# Swapping residues in a minibinder against TruD

The target is tRNA pseudouridine(13) synthase TruD from Gammaproteobacteria.

Target sequence: KAKPEHFKVVEELGYDFSGSGEQVMIRIRKTGENTSFVANELAKACGVKSKDVSWAGLKDRHAVTEHWLSVHMPQGKFPNLSLFLAQYPSIEVLAMQRHNKKLRPGDLRGNRFEVVLSEVTDVDDVLRRLAVVAQQGVPNY

Starting binder sequence: QRLELEPGLSVEIRRSRDDDDDDDDDDDDDDYDLTVTLRDAYGALSEKRAVRFLIAILESLQSSGSIKPANDHVIDAIREWADDNQ

Modelled complex:
Amino acid sequence: KAKPEHFKVVEELGYDFSGSGEQVMIRIRKTGENTSFVANELAKACGVKSKDVSWAGLKDRHAVTEHWLSVHMPQGKFPNLSLFLAQYPSIEVLAMQRHNKKLRPGDLRGNRFEVVLSEVTDVDDVLRRLAVVAQQGVPNY
Amino acid sequence: QRLELEPGLSVEIRRSRDDDDDDDDDDDDDDYDLTVTLRDAYGALSEKRAVRFLIAILESLQSSGSIKPANDHVIDAIREWADDNQ
Repeated sequence: KAKPEHFKVVEELGYDFSGSGEQVMIRIRKTGENTSFVANELAKACGVKSKDVSWAGLKDRHAVTEHWLSVHMPQGKFPNLSLFLAQYPSIEVLAMQRHNKKLRPGDLRGNRFEVVLSEVTDVDDVLRRLAVVAQQGVPNY
Repeated sequence: QRLELEPGLSVEIRRSRDDDDDDDDDDDDDDYDLTVTLRDAYGALSEKRAVRFLIAILESLQSSGSIKPANDHVIDAIREWADDNQ
């Protein structure tokens, strides 16, 4: 019943990669896919163990998500992901770079959340409601 | 249109047309697709708090009737995402 194309989460790490090192940083966009499933399948495609693939934050299957995975590949060149991408059309690779540290949980600066609301007839009312919620502040749970 | 909640934490609303297909019987009204973007540029919110804030916004719109029930699927997706990322 969830329709992930209307909810997008874009991870922002807040730092640049070193350009060298034993980690291959892979930026992916995925639609409706679980992060640990993708990490395990990516590990297979890269010829490494699942423990060698890490991420900063979970981006689960109820959204379109863009985020990084780090793959420990101390030797050689970038992996060839052509077969992996053919097998999983819901996944795109947006970038690959080398870096000297793997990702750890919490290594992100933040996320950008995008939600598409359809068939809105009273935009001014939406704006008024947003202003009210903003005045009440962010919940302290 | 943009609402700055505190430095680096903002909500932006952007209007867009759904498509330019003119076969639709209701294309005479001023319906819009709105993209609501919550941006936390300085990491002022944890991911959990940011999602709760987004849900609070959407639930307010839902309860007031400001958005049509056709949007319930996206609110459900956000709630499921929040539950999965606990």

Every complex described here is a model, and every binding outcome is a prediction drawn from those models.

## A41D + Y42K

Both swaps fall in a binder loop, where A41 makes a backbone hydrogen bond to target R109 and Y42 grazes the same arginine. Following the swaps, the binder is predicted to bind more tightly, so this mutant becomes the parent.

D41 and K42 only brush R109, and the hydrogen bond is gone. An aspartate near an arginine may be electrostatically helpful, but the contacts do not explain the gain.

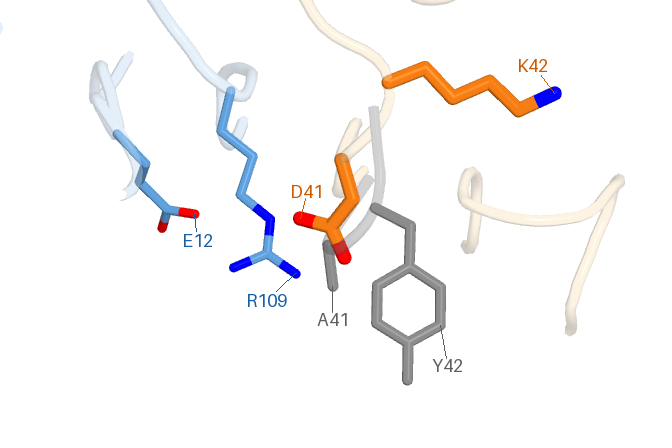
A41D + Y42K near target E12 and R109, with old side chains in gray, new ones in orange and target residues in blue. Each close-up shows one of several predicted models, with close polar atoms joined by dashes; the text follows the consensus of the predictions, so the two can differ.

## E80Q + W81A

In the binder's second helix, E80 rests on target H62, while W81 lies against target F7, V9, D60 and F113. The swaps spare predicted affinity, and the parent stays.

Q80 hydrogen-bonds to H62, whereas A81 reaches only D60. The new bond, or repacking elsewhere, may offset the loss of the large ring.

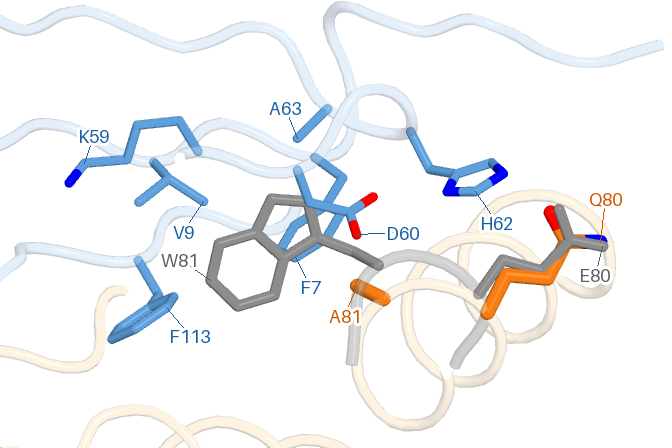
E80Q + W81A with target F7, V9, D60, H62 and F113.

## R52K + I78F

R52, in the binder's first helix, leans on target Y141. I78, in the second, sits against target F7 and V115. The pair is expected to weaken binding and is dropped.

K52 hardly reaches Y141, while F78 keeps the isoleucine's partners. Either the shorter lysine or an awkward fit of the bulkier ring could be responsible.

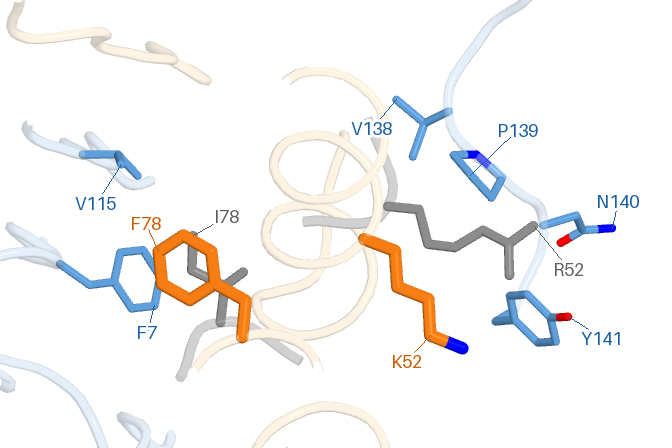
R52K + I78F with target F7, V115 and Y141.

## L5Y + H73Y

L5, on the binder's first strand, contacts target A134, and H73, in the second helix, skims target A2, K3 and H6. This mutant should bind about as tightly as the parent in the model, and is not kept.

Y5 still meets A134, and Y73 rests on A2 and hydrogen-bonds to H6. Both sites seem to have room for tyrosine, though added contact need not bring a benefit.

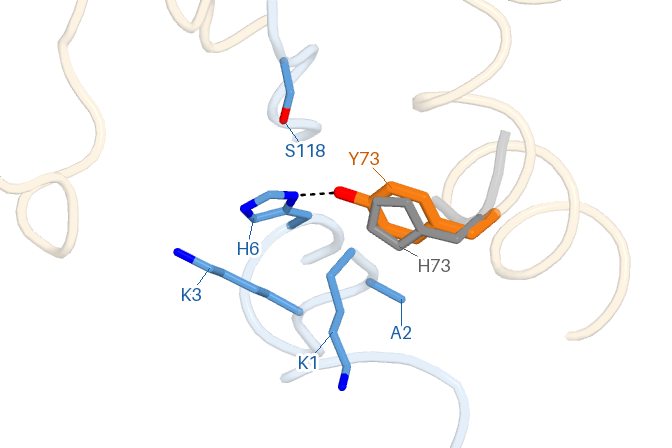
H73Y with target A2, K3 and H6.

## V36E + F53W

V36, on the binder's third strand, pairs backbone to backbone with target V115. F53, in the first helix, touches target V138. The swaps compromise predicted affinity and are discarded.

Neither new residue holds a steady contact. The binder shifts, and its Y32 loses a backbone bond to target E119. A charge beside a hydrophobic stretch of target strand plausibly upsets the pairing, although the larger tryptophan may contribute.

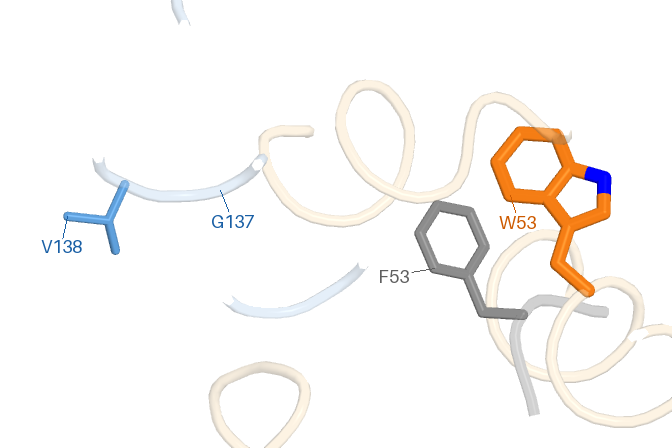
F53W with target G137 and V138.

## A44V + L58D

Binder loop residue A44 grazes target L108, while L58, in the first helix, nestles against target L117. These swaps are expected to weaken binding, so the parent stands.

V44 just brushes target N140, and D58 has no lasting partner. Binder I67 also leaves L117. Aspartate is short and costly to strip of water, which probably makes it a poor cover for this nonpolar patch.

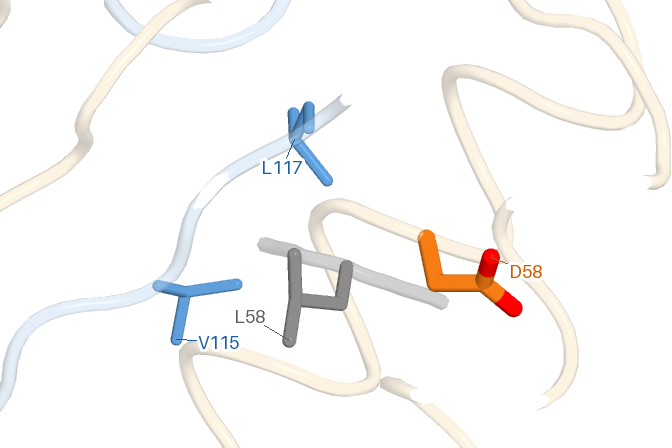
L58D with target V115 and L117.

## D33E + L58Y

D33, on the binder's third strand, lightly touches target V116 through E119, and L58 again starts against target L117. With these swaps the binder is predicted to bind less tightly, and neither is retained.

E33 settles on V116, but Y58 makes only glancing contact with L117. Position 58 may need leucine's shape as well as its hydrophobicity, though the effect of E33 cannot be separated out.

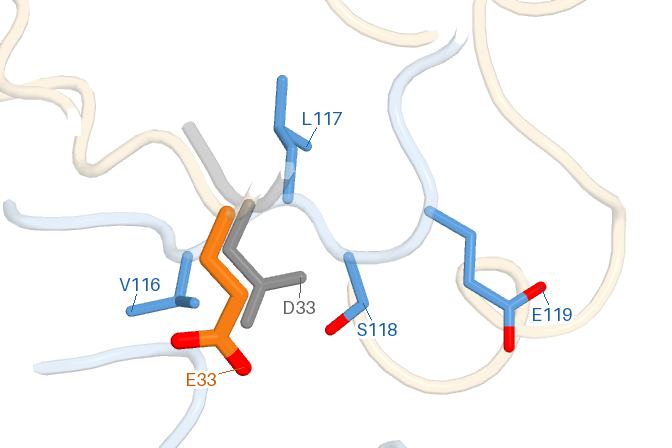
D33E with target V116, L117, S118 and E119.

## N71V + H73R

In the binder's second helix, N71 lies on target L117 and hydrogen-bonds to the backbone of target S118. H73 skims the start of the target chain. The swaps reduce computed affinity and are set aside.

V71 scarcely meets L117, and R73 finds no stable contact. Valine's side chain cannot replace the hydrogen bond, and arginine may be unwelcome near target K3.

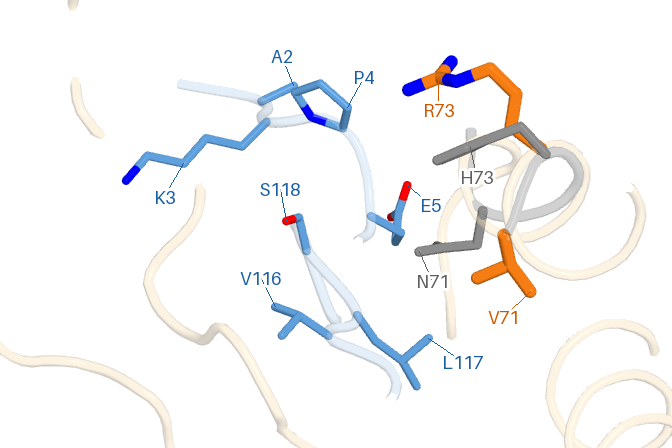
N71V + H73R with target A2, K3, L117 and S118.

## L3T + R39H

L3, on the binder's first strand, contacts target L130 and A134. R39, on the third, lies against target R112 despite their like charges. The pair is expected to leave binding much as it is, and the parent is unchanged.

T3 only grazes A134, while H39 stays on R112. Reduced repulsion might balance the lost packing, or neither position may matter much.

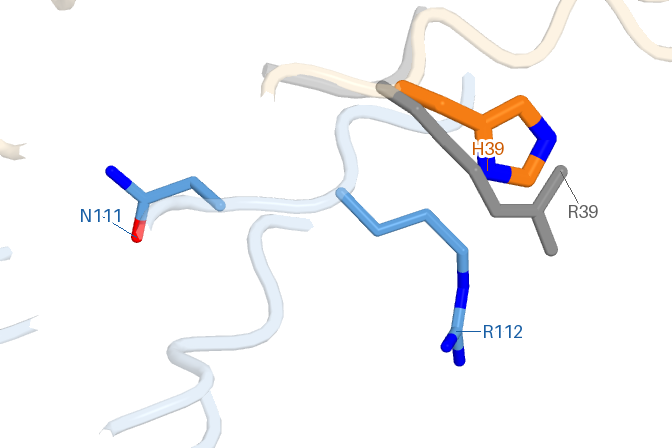
R39H with target N111 and R112.

## R17Y + K68R

Both residues sit in binder loops. R17 has no regular target partner, whereas K68 forms a salt bridge with target E119. The mutant is predicted to bind about as tightly as the parent, which stays.

Y17 remains out of contact, and R68 preserves the salt bridge. Either positive side chain appears to serve here.

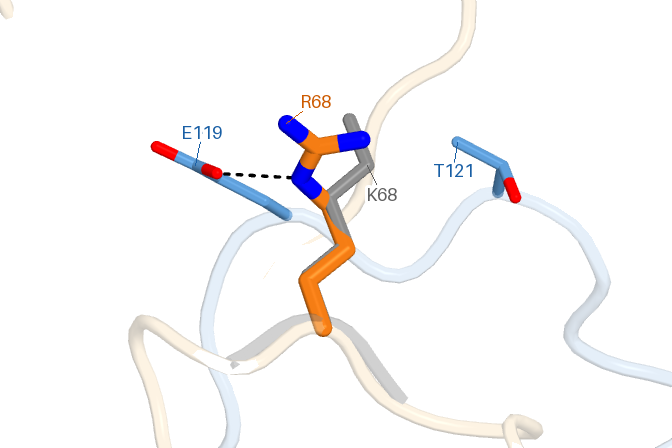
K68R with target E119 and T121.

## R15L + I67K

R15, on the binder's second strand, grazes target V123, and I67, in the loop between the helices, rests on target L117. The swaps compromise modeled affinity and are not carried forward.

L15 now sits against V123, but K67 makes no steady contact, and binder L61 and S64 lose their contacts with target R129. Replacing a hydrophobic side chain with a charged one probably loosens this corner of the interface.

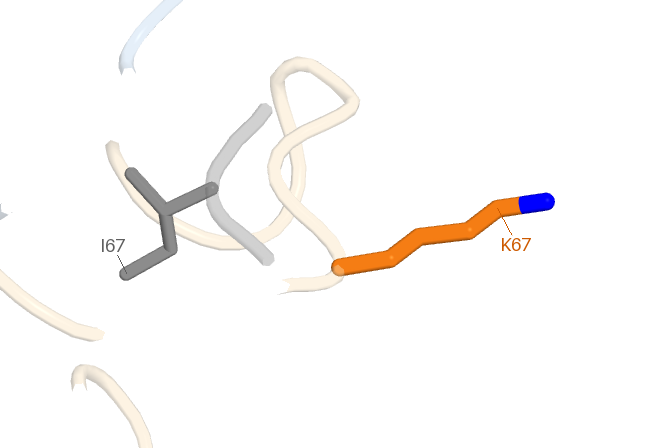
I67K with the old binder laid onto the new pose, where no target residue is close enough to be drawn.

## L58G + V74A

Binder L58 covers target L117, and V74, in the second helix, touches target H6 and V115. The swaps are expected to weaken binding, so the parent remains.

G58 loses its hold on the target, and A74 keeps only H6. Shrinking both side chains likely leaves a gap over the target strand, and glycine may also destabilize the helix. Aspartate, tyrosine and glycine at 58 have each come with weaker predictions, although always alongside another swap.

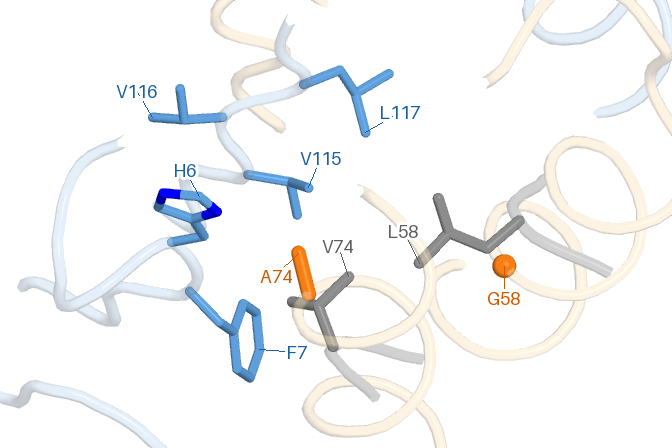
L58G + V74A with target H6, V115 and L117.

## V36P + K42Y

Binder V36 pairs with the backbone of target V115, and K42 brushes target R109. The second swap restores the starting tyrosine. Following these changes, the binder is predicted to bind far less tightly, and the mutant is dropped.

P36 still bonds to V115 and packs against it, but Y42 loses touch. The binder shifts, and its Y32 unpairs from target E119 and V120. Proline lacks an amide hydrogen and restricts the backbone, so it probably distorts the strand. As with glutamate, replacing V36 coincides with lost pairing farther along.

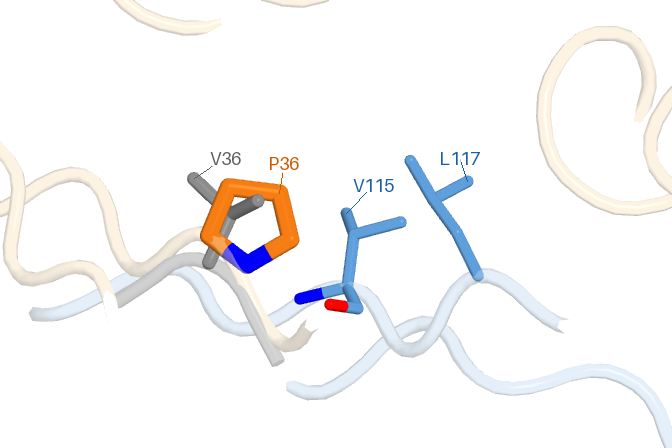
V36P with target V115 and L117.

## D31R + A77Q

D31, in the loop before the binder's third strand, sits against the like-charged target E119. A77, in the second helix, hardly reaches target H62. The swaps boost predicted affinity, making this mutant the new parent.

R31 lies on target T121, while Q77 contacts H62 and hydrogen-bonds to its backbone. Removing the repulsion and adding a bond are both plausible gains, and this mutant cannot tell them apart.

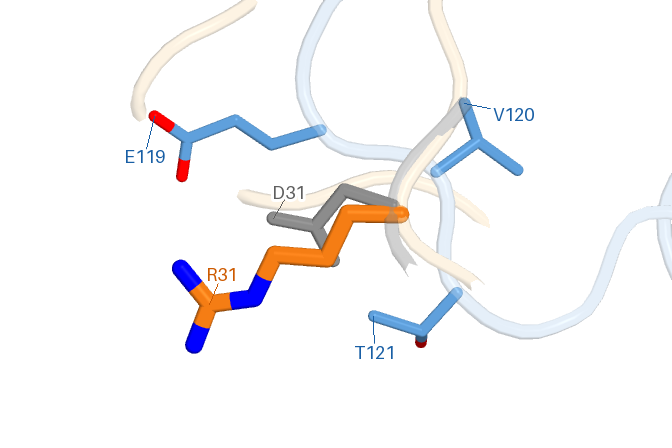
D31R with target E119, V120 and T121.

## F53M + E80S

In this parent, first-helix F53 contacts target V133 and P139, and second-helix E80 rests on target H62. The pair is expected to improve binding, and the mutant takes over as parent.

M53 lies against target G137 and V138, and S80 keeps the H62 contact. The binder's first two strands also resettle along the target helix. Flexible methionine may fit where tryptophan found no hold, while serine removes a negative charge from the neighborhood of target D60. Either could account for the gain.

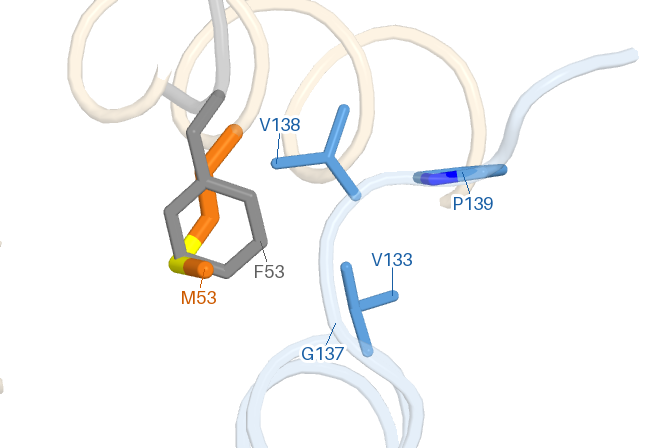
F53M with target V133, G137, V138 and P139.

## A56R + I78V

A56, in the binder's first helix, grazes target V133, and I78, in the second, touches target F7. With these swaps the binder is predicted to bind less tightly, so the parent is kept.

R56 lies along V133 and hydrogen-bonds to the backbone of target G137, while V78 still meets F7. However, binder L5, V11 and I13 lose their previous partners on the target helix. Arginine may disturb that packing, or isoleucine may fill position 78 better than either valine or phenylalanine.

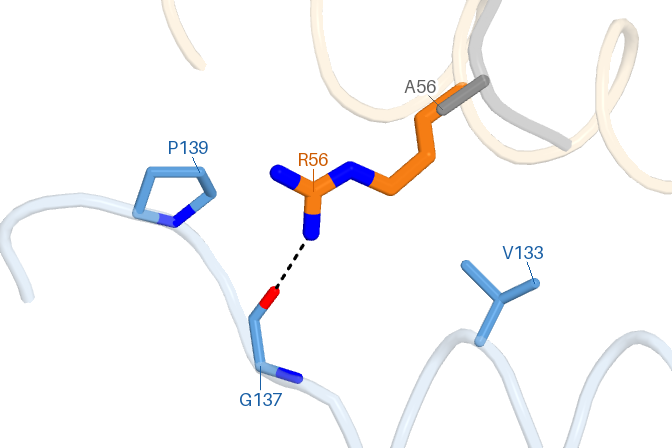
A56R with target V133, G137 and P139.

## L5I + W81A

First-strand L5 now contacts target L130, and second-helix W81 spans target F7, V9, H62 and F113. The swaps compromise predicted affinity and are left behind.

I5 moves to target A131, A81 reaches only target D60, and binder N85 loses its bond to the D60 backbone. Because W81A was tolerated alongside E80Q, its cost may depend on its neighbors, or L5I may be responsible.

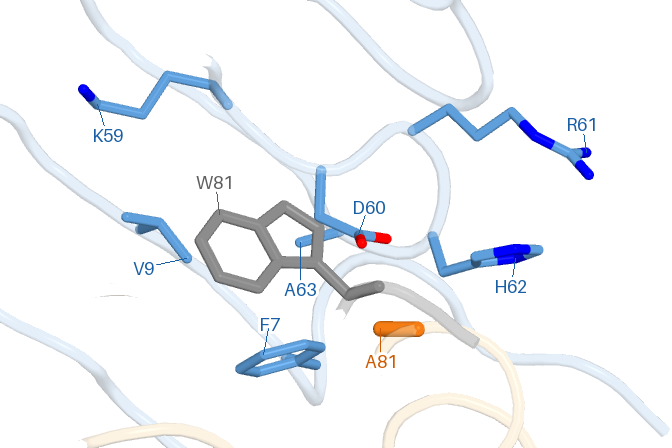
W81A with target F7, V9, D60 and H62.

## The resulting binder

The best design is the F53M + E80S mutant, which also carries A41D + Y42K and D31R + A77Q. It is predicted to bind far more tightly than the starting binder, with a confidently modeled interface.

Final binder sequence: QRLELEPGLSVEIRRSRDDDDDDDDDDDDDRYDLTVTLRDDKGALSEKRAVRMLIAILESLQSSGSIKPANDHVIDQIRSWADDNQ

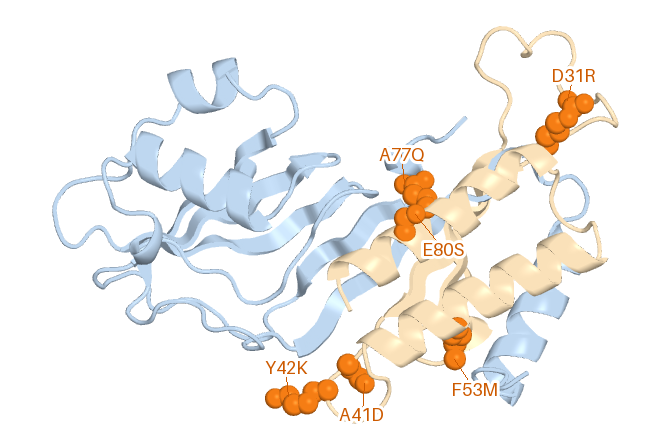
The whole final complex, with the target in pale blue, the binder in pale orange and side chains that differ from the start as orange spheres.

## What this target wants

The predictions favor an undistorted binder strand, with Y32, L34, V36 and L38 pairing along target F113 to V120. Keep valine at 36, and avoid proline or glutamate there.

They also favor well-fitted hydrophobic side chains over that target strand. Binder L54, L58 and I67 cover target F113, V115 and L117, while I78 and W81 meet target F7. Binder I57 and L61 lie on the adjacent target helix, with M53 just past its end. Avoid charges at 58 and 67, and large size changes at 58. W81 looks worth keeping, although the evidence is mixed.

Around this core, the models prefer complementary polar groups. Binder R31, which forms a salt bridge with target E119 in the final complex, and lysine or arginine at 68 suit that acidic spot. N71 and Q77 bond to the target backbone at S118 and H62, and the favored design has a small, neutral S80 on H62 and the D41 and K42 loop beside target R109. Since every swap comes paired with another, these preferences for individual residues remain inferences.